The binder covered a largely helical surface of the target, a YkgJ family cysteine cluster protein from Myxococcota. Nonpolar side chains lined one helix and extended onto a neighboring loop, with charged residues along the margins. All structures and effects on binding described here were computed, and none has been tested experimentally.

Target sequence: MAESLCTSCGACCDGSLFRFTPISEEEAAWARRRSLALLPSREPRMVQPCGALEGARCRVYEERPETCRRFRCRVLKRLESGDIDRAEAEARVARLRELIARVRLRTGPGPLWERVRESIAQQAPTAMDAAFLAWMLDVAELRAYARTTFLPEGHPGALDELPPGPA

Starting binder, a 72-residue minibinder: MELKLLKNITIPEKQDYQEEVKELKEILSEITKKNDGSSSSPDVNYAAKKIAKKVFSILGFDFSPEFEDYFI

The predicted pose of the binder on its target:
């Protein structure tokens, strides 16, 4: 049913949709024992891309924090309710991954939205050519698609969780 | 000419920009094809400035006064 969709997607764990997964203090100790990155803040949050992600599969699936166990993206919810069929769900995952790949052509590897922010911040104004703007529009398309198609209503997106652009 | 293309774009604040982004991509592509892909054309530079400001707004970046001066 829905399980095979998520094992070919990975977006909820790779930082594409959002950057942080809130967890309890007990779960934070668990995460540290597994060398999973945590945000250095007063409230424990795991940082994405998650270190437990291998391809699109979680290598610690049976031990996942409660937040991970409960999360359902909008595509998964609609598939489970019957609003969309399996082929449509797979097409939405494929489109998201294609948009990510297009954005990656400039950012290269690493945490997606941090690399996007860096790529924009490092661009000289005199080098803002048509190719760079086309790429920025790919970034905007990815953000919009992720927000409207994958994120539950009201859920913060990865770019919403970054600081404001350069001053 | 390029100003007229940008004039008709409305970008909602903090909302779904998916259709607007698609339109901006089409406008940019058309401008680039007309100017044989040259980014140094005055028409492309002016259109690029307008598109950049809209894209920065969509992504939540400030288009700083210092940054804007490079397009003048």
């Amino acid at each position: 049913m829905a399980e095979s969709l998520c094992t070919s997607c990975g977006a909820c764990c790779d930082g594409s949709l959002f950057r942080f997964t809130p967890i309890s203090e007990e779960e934070a100790a668990w995460a540290r024992r597994r060398s999973l990155a945590l945000l250095p803040s007063r409230e424990p949050r795991m940082v994405q891309p998650c270190g437990a992600l291998e391809g699109a599969r979680c290598r610690v699936y049976e031990e996942r924090p409660e937040t991970c166990r409960r999360f359902r993206c909008r595509v998964l919810k609609r598939l489970e309710s019957g609003d969309i069929d399996r082929a449509e769900a797979e097409a939405r995952v494929a489109r998201l991954r294609e948009l990510i790949a297009r954005v990656r052509l400039r950012t290269g590897p690493g945490p997606l939205w941090e690399r996007v922010r860096e790529s924009i911040a490092q661009q000289a104004p005199t080098a803002m050519d048509a190719a760079f703007l086309a790429w920025m529009l790919d970034v905007a398309e990815l953000r919009a698609y992720a927000r409207t198609t994958f994120l539950p209503e009201g859920h913060p997106g990865a770019l919403d969780e970054l600081p404001p652009g350069p001053a | 000419m390029e100003l007229k293309l940008l004039k008709n774009i409305t970008i909602p604040e903090k909302q779904d920009y998916q259709e607007e982004v698609k339109e901006l991509k089409e406008i940019l592509s058309e401008i680039t094809k007309k100017n044989d892909g040259s980014s140094s054309s005055p028409d492309v530079n002016y259109a690029a400035k307008k598109i950049a400001k809209k894209v920065f707004s969509i992504l939540g970046f400030d288009f700083s006064p210092e940054f804007e001066d490079y397009f003048i």

Initially, the binder's second and third helices lay against the target helix running from Ala130 to Thr148, while its fourth helix met the target loop around Pro125. Mutations always refer to the binder, and each round was built on and compared with the running best.

## Round 1: Y70N

Y70N was expected to enhance affinity and became the running best. In the binder's fourth helix, Tyr70 had rested against target Pro125 and Thr126, whereas asparagine touched only Pro125. A small polar side chain may suit this loop better than a bulky ring, although the contacts alone did not explain the gain.

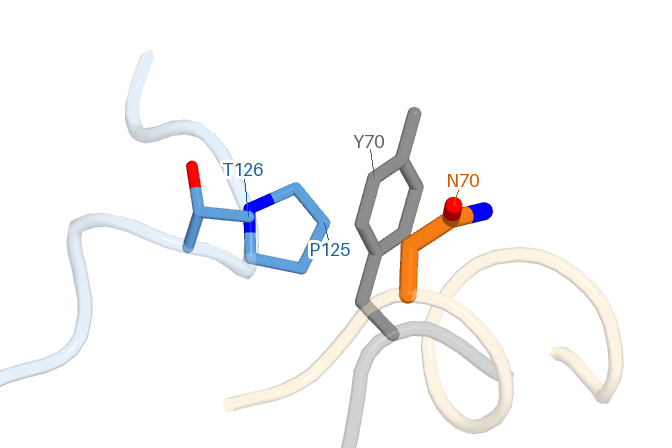
Y70N beside target Pro125 and Thr126, with the old side chain gray, the new one orange and target residues blue. These views use one predicted model apiece and draw its polar contacts as dashes; only those that persist from model to model count as bonds in the text.

## Round 2: K14A/L59Y/F71H

Computed binding went down sharply with K14A/L59Y/F71H, which was discarded. In the third helix, Tyr59 kept leucine's contacts with target Val139 and Ala140 and added hydrogen bonding to the backbone of Met136 and Ala140. However, His71 lost phenylalanine's contact with target Met128 and only grazed Pro125, while Ala14 brushed Thr148. The binder also moved, so the new hydrogen bonding may have come at the expense of the wider fit.

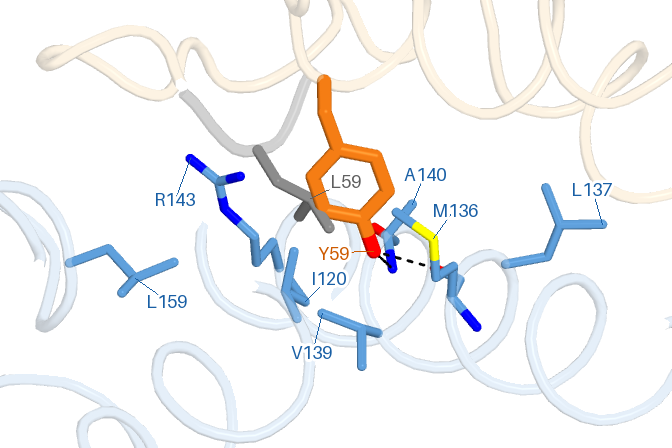
L59Y among target Met136, Val139, Ala140 and Arg143.

## Round 3: Q15L/L24P/F67V

Q15L/L24P/F67V was predicted to be damaging and was dropped. Leu15 gained contact with target Ala144, and Pro24 still met Leu137, but Val67 reached none of the target loop residues that phenylalanine had covered (Ala124, Pro125 and Met128). Either that loss or a proline straining the second helix could have caused the accompanying change in pose.

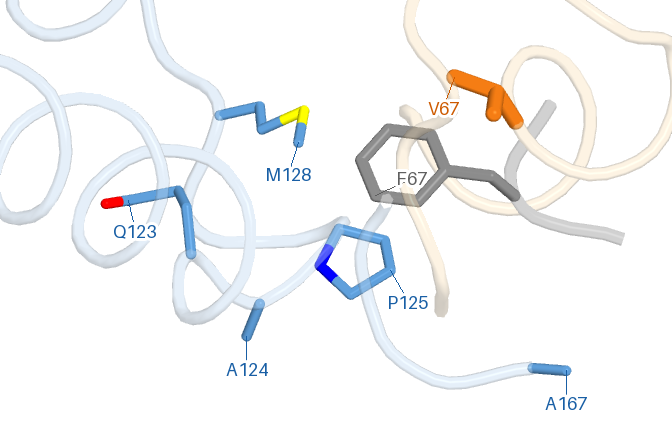
F67V near target Ala124, Pro125 and Met128.

## Round 4: I51A/L59F/F71Y

I51A/L59F/F71Y was computed to be strongly unfavorable and was rejected. The complex could not be modeled reliably, leaving the new contacts unknown. Previously, Ile51 had skimmed target Leu137, Leu59 had met Val139 and Ala140, and Phe71 had covered Pro125 and Met128. As in round 2, a ring at 59 coincided with a change at 71, so their effects were inseparable.

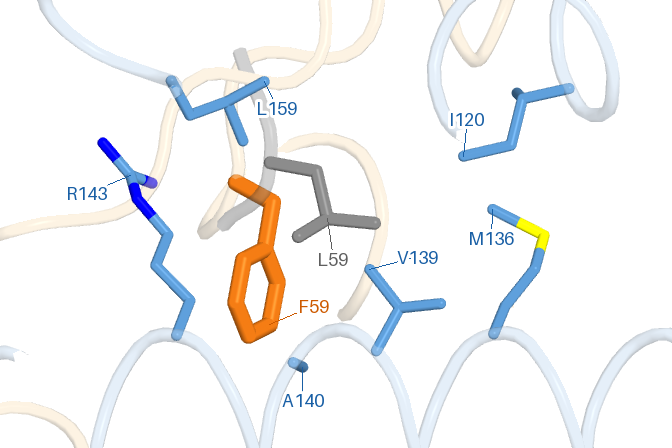
L59F, laid onto the earlier design's pose, near target Met136, Val139 and Ala140.

## Round 5: Q18L

Q18L was predicted to be tolerated, with no clear change, and the running best kept glutamine. Leucine at this second-helix position gave up the hydrogen bond to target Thr148, retained contact with Ala144 and added Tyr145. Nonpolar contact apparently compensated for the polar one.

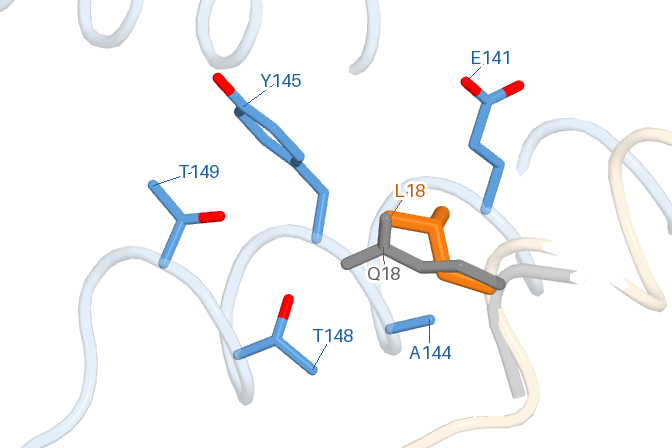
Q18L beside target Ala144, Tyr145 and Thr148.

## Round 6: F61Y/N70K

F61Y/N70K was inferior by the computed score and was set aside. In the loop after the third helix, Tyr61 retained target Ile120 but lost phenylalanine's contact with Arg117, and Lys70 left Pro125. The binder changed position, and its Phe56 and Phe67 also lost contacts. Either the added hydroxyl or the long, charged lysine may have been responsible.

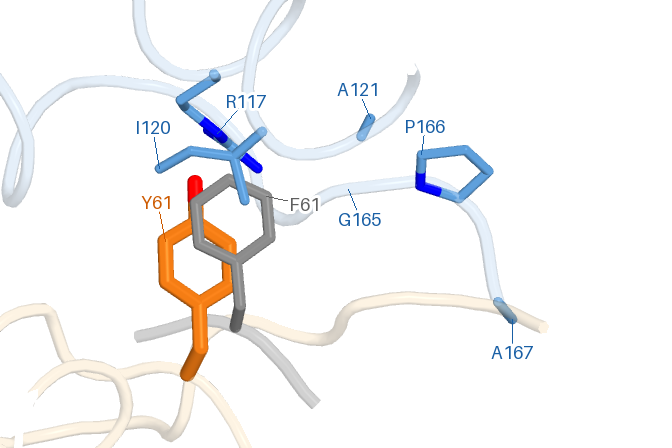
F61Y near target Arg117, Ile120 and Ala121.

## Round 7: I11G/V21I

Computed binding went up with I11G/V21I, and both mutations were carried forward. Loop position 11 had no lasting contact with the target before or after. In the second helix, Ile21 kept valine's contacts with target Ala140 and Glu141 but not Leu137. The contacts offered no clear explanation, though a slightly larger side chain at 21 or a more flexible loop might have helped.

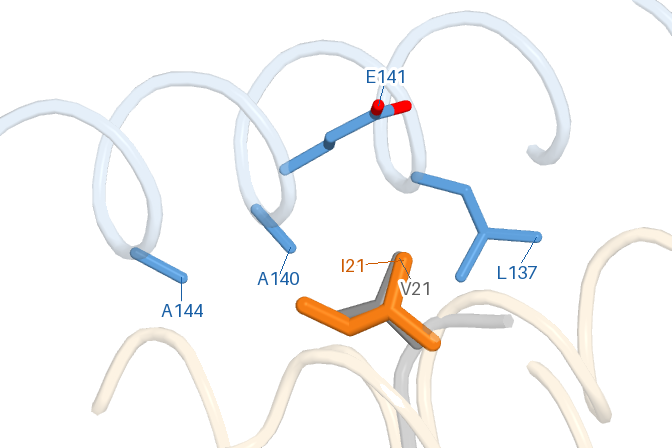
V21I facing target Leu137, Ala140, Glu141 and Ala144.

## Round 8: F56M

F56M was expected to reduce affinity, so phenylalanine stayed. From the third helix, Phe56 had contacted target Met128 and Met136; methionine kept Met136 and exchanged Met128 for Ile120. Binder Phe67 also lost target Ala124. Since both side chains are hydrophobic, the result suggested a preference for the broad, rigid ring.

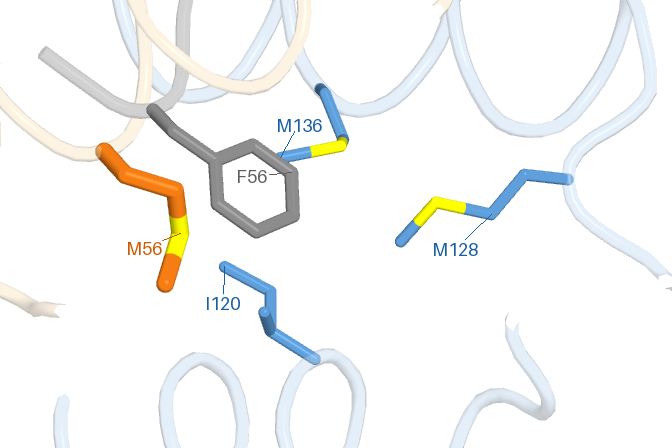
F56M among target Ile120, Met128 and Met136.

## Round 9: L24F/F71H

L24F/F71H was predicted to be severely damaging and was not retained. Phe24 met target Leu137 as leucine had, while His71 lost Met128 and the binder settled in a different position. Histidine is smaller and more polar than phenylalanine and plausibly made a poor partner for methionine, but extra bulk at 24 could also have contributed.

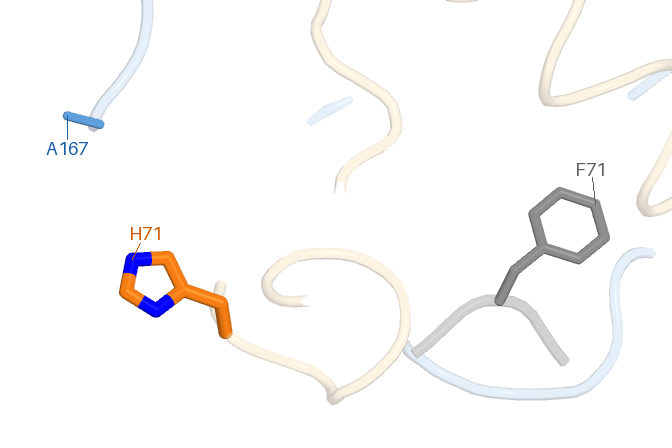
F71H, with the old binder laid onto the new pose and target Ala167 drawn.

## Round 10: N8D/L24I/L28F

With N8D/L24I/L28F, computed binding went down steeply, and the running best stood. Asp8 lost asparagine's faint contacts with target Asp160 and Pro164, and Ile24 still met Leu137. Phe28 added target Leu137 to the Ala130, Leu133 and Ala134 that leucine had covered. The contacts did not account for so large a drop; crowding at 28, branching at 24 or charge repulsion at 8 were all possible.

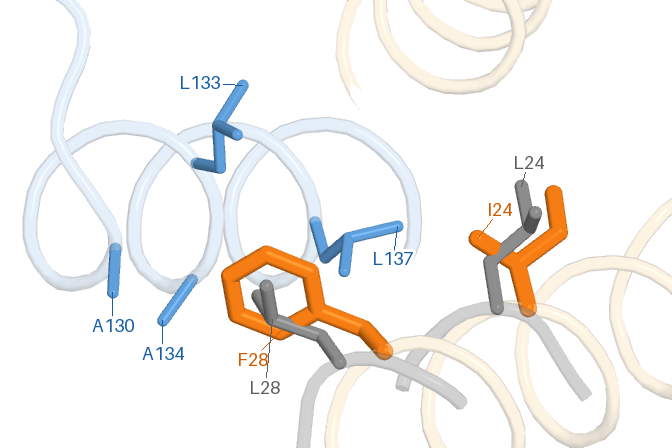
L28F and L24I against target Ala130, Leu133, Ala134 and Leu137.

## Round 11: M1A/E2S/F71E

M1A/E2S/F71E was computed to be unfavorable and was discarded. The two amino-terminal mutations removed only glancing contacts with target Pro125 and Ala121. Glu71 lost target Met128, and neighboring Asn70 came away from Pro125. Replacing a hydrophobic ring with a carboxylate seemed the likeliest cause, though it was not tested alone.

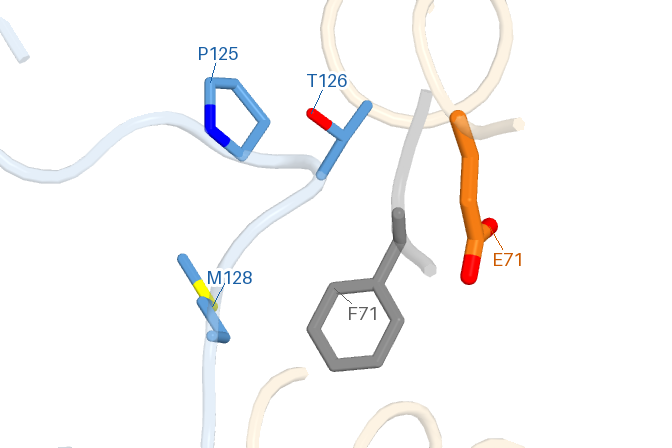
F71E near target Pro125, Thr126 and Met128.

## Round 12: L3I/F67Y/E68D

L3I/F67Y/E68D was expected to reduce affinity and went no further. In the first helix, Leu3 had touched target Ile120 and Ala121 and formed a backbone hydrogen bond with the latter; in the altered pose, isoleucine merely brushed Arg117. Tyr67 kept target Pro125 but lost Ala124 and Met128, and position 68 remained out of contact. Chemically modest changes thus loosened two separate patches.

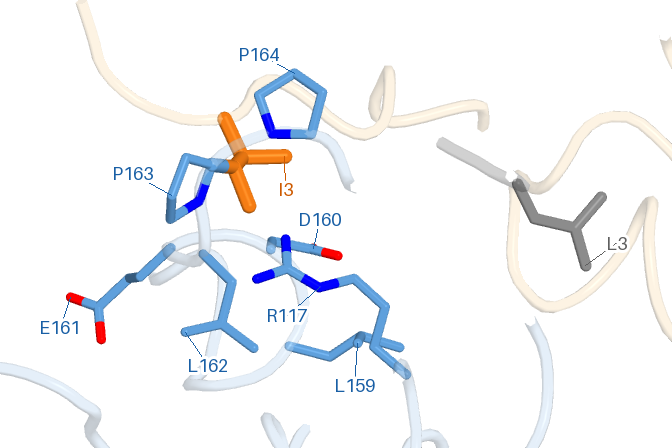
L3I, with the old binder laid onto the new pose, near target Arg117 and the stretch from Leu159 to Pro164.

## Round 13: M1F/L3Y/E13K

The score rated M1F/L3Y/E13K inferior in predicted binding, and it was dropped. Neither new ring engaged the target, so Leu3's contacts with target Ile120 and Ala121 vanished as the binder repositioned. Loop residue 13, formerly grazing target Arg147, gained a backbone hydrogen bond to Arg143 that apparently did not compensate.

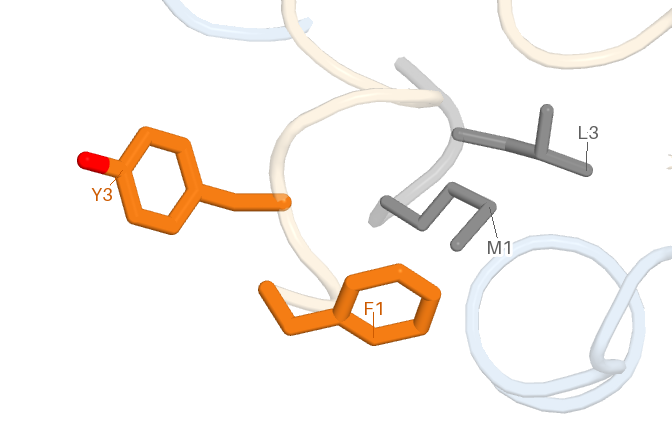
L3Y and M1F, with the old binder laid onto the new pose and no target residue close enough to draw.

## Round 14: Q15E/A48K/I72Q

Q15E/A48K/I72Q was predicted to be advantageous and became the running best. In the third helix, Lys48 lay against target Leu133, which alanine had scarcely reached, presumably using its long aliphatic stem. Terminal Gln72 turned isoleucine's marginal contacts into a backbone-to-backbone hydrogen bond with target Pro125 and firmer contact with Thr126. Position 15 stayed off the target. No single mutation could be credited.

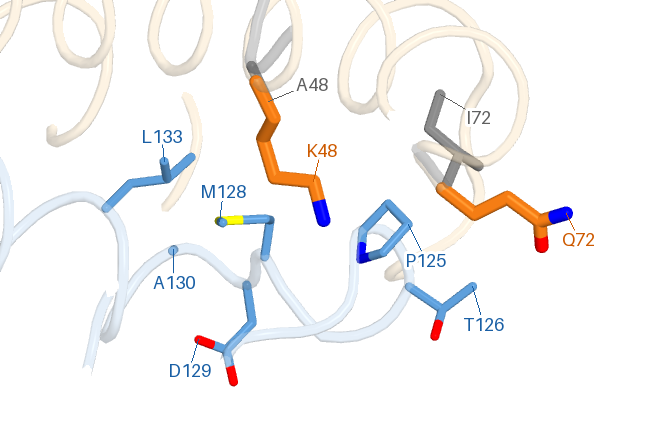
I72Q and A48K near target Pro125, Thr126 and Leu133.

## Round 15: A52I

Computed binding went down with A52I, so alanine remained. In the third helix, Ala52 had only skimmed target Leu133, whereas isoleucine reached Met128, Leu133 and Met136. Meanwhile binder Phe56 lost target Met128, Leu59 lost Ala140, and Gln18 switched its hydrogen bond from Thr148 to Arg95. The added bulk appeared to displace existing contacts.

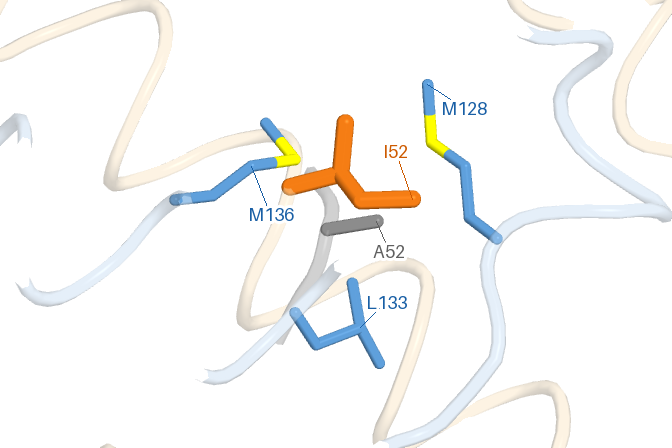
A52I facing target Met128, Leu133 and Met136.

## Round 16: D69K

D69K left computed binding essentially unchanged and was not adopted. Neither side chain at this fourth-helix position engaged the target, which may explain why charge reversal was tolerated. Binder Asn70 and Gln72 lost their links to target Pro125 while Met1 gained one, suggesting that those links were not indispensable.

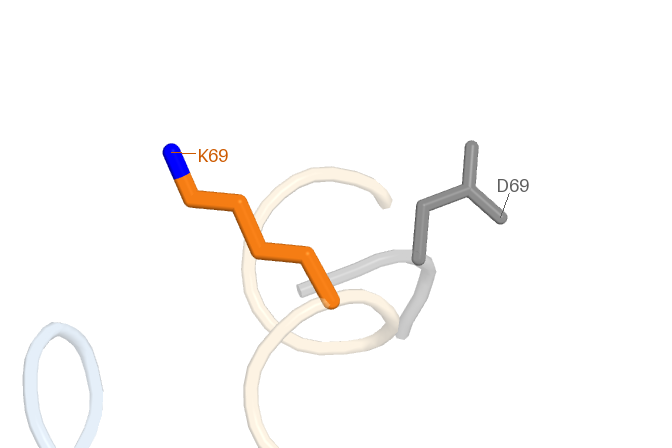
D69K, with no target residue close enough to draw.

## Round 17: F67W

F67W was computed to be unfavorable, and phenylalanine was kept. Tryptophan retained target Met128 and reached Ile120 but gave up Ala124 and Pro125, while binder Phe56 lost Met128. Together with the valine and tyrosine variants, this suggested that phenylalanine's particular shape suited the target loop.

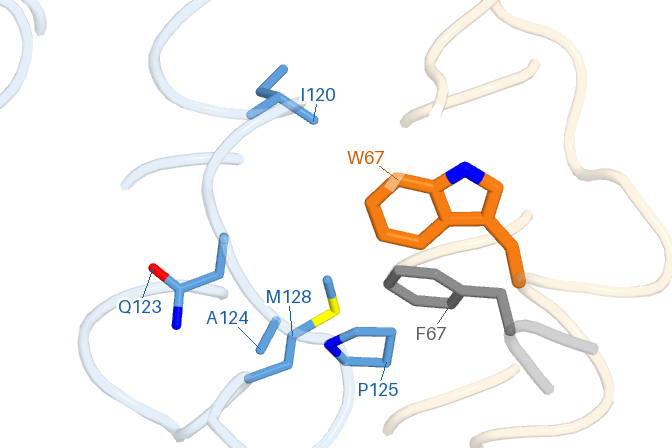
F67W among target Ile120, Ala124, Pro125 and Met128.

## Round 18: Q18N/F56D

Q18N/F56D was expected to reduce affinity greatly and was rejected. The shorter Asn18 lost the hydrogen bond to target Thr148, and Asp56 lost the ring's contacts with Ile120, Met128 and Met136. The binder moved, loosening its Phe61 and Phe67. Because Q18L had shed the same hydrogen bond without predicted cost, the charge introduced at hydrophobic position 56 was the more probable cause.

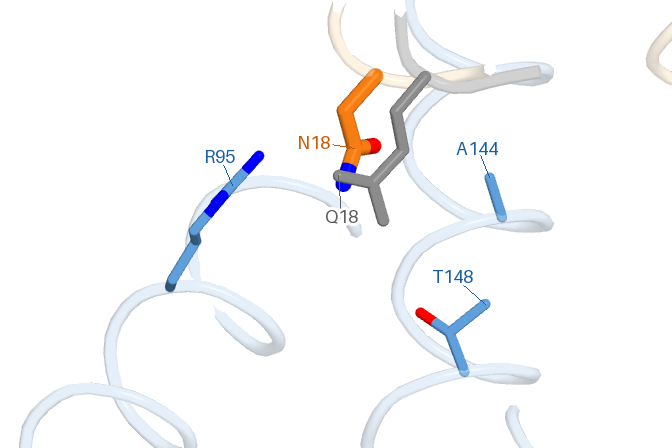
Q18N near target Arg95, Ala144 and Thr148.

## Round 19: L24W

L24W was predicted to be damaging and was not kept. Tryptophan met only target Leu137, as leucine had, and binder Gln18 lost its hydrogen bond to Thr148. Proline, phenylalanine and isoleucine had also preserved the Leu137 contact in poorer designs, so fit probably mattered more here than contact alone.

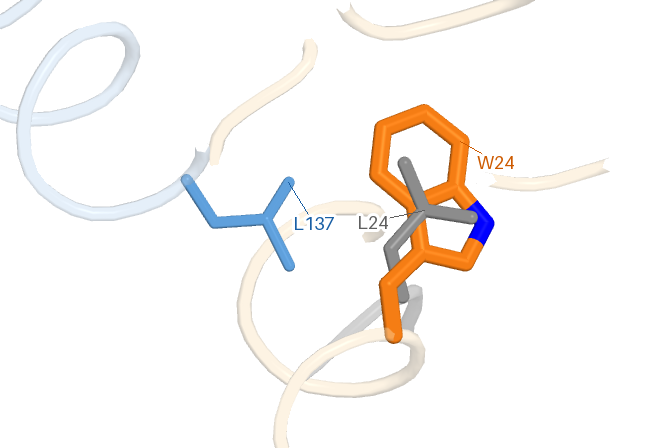
L24W against target Leu137.

## The resulting design and the target's preferences

The best design overall came from round 14 and carried I11G/Q15E/V21I/A48K/Y70N/I72Q. It was far superior to the start in predicted binding, and its interface was modeled with confidence.

Final binder: MELKLLKNITGPEKEDYQEEIKELKEILSEITKKNDGSSSSPDVNYAKKKIAKKVFSILGFDFSPEFEDNFQ

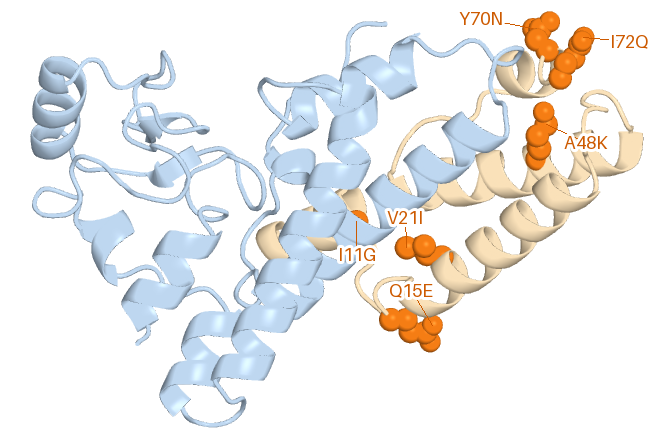
The final complex, with the target pale blue, the binder pale orange and side chains that differ from the start as orange spheres.

Along the target helix from Ala130 to Ala140, the predictions favored medium-sized aliphatic side chains: binder Ile21, Leu24, Leu28, Val55 and Leu59, with a small alanine at 52. Around target Ile120, Pro125 and Met128, they favored phenylalanine at binder positions 56, 61, 67 and 71. Single mutations supported the choices at 24, 52, 56 and 67; the other evidence came from combined mutations or contacts alone.

Polar residues suited the margins. Binder Lys25, never varied, formed salt bridges with target Asp138 and Glu141, and the backbone of Ile58 hydrogen-bonded to Arg143. Position 18 accepted glutamine or leucine. Asparagine was preferred to tyrosine at 70, and Lys48 and Gln72 belonged to a favorable combination.

The predictions argued against larger side chains at 24, 52 and 67 and, less directly, against rings at 28 and 59, polar or charged replacements for the phenylalanines, and loss of Leu3. Added contacts often accompanied weaker predicted binding, so the models favored preserving the hydrophobic core and making modest changes around its edge.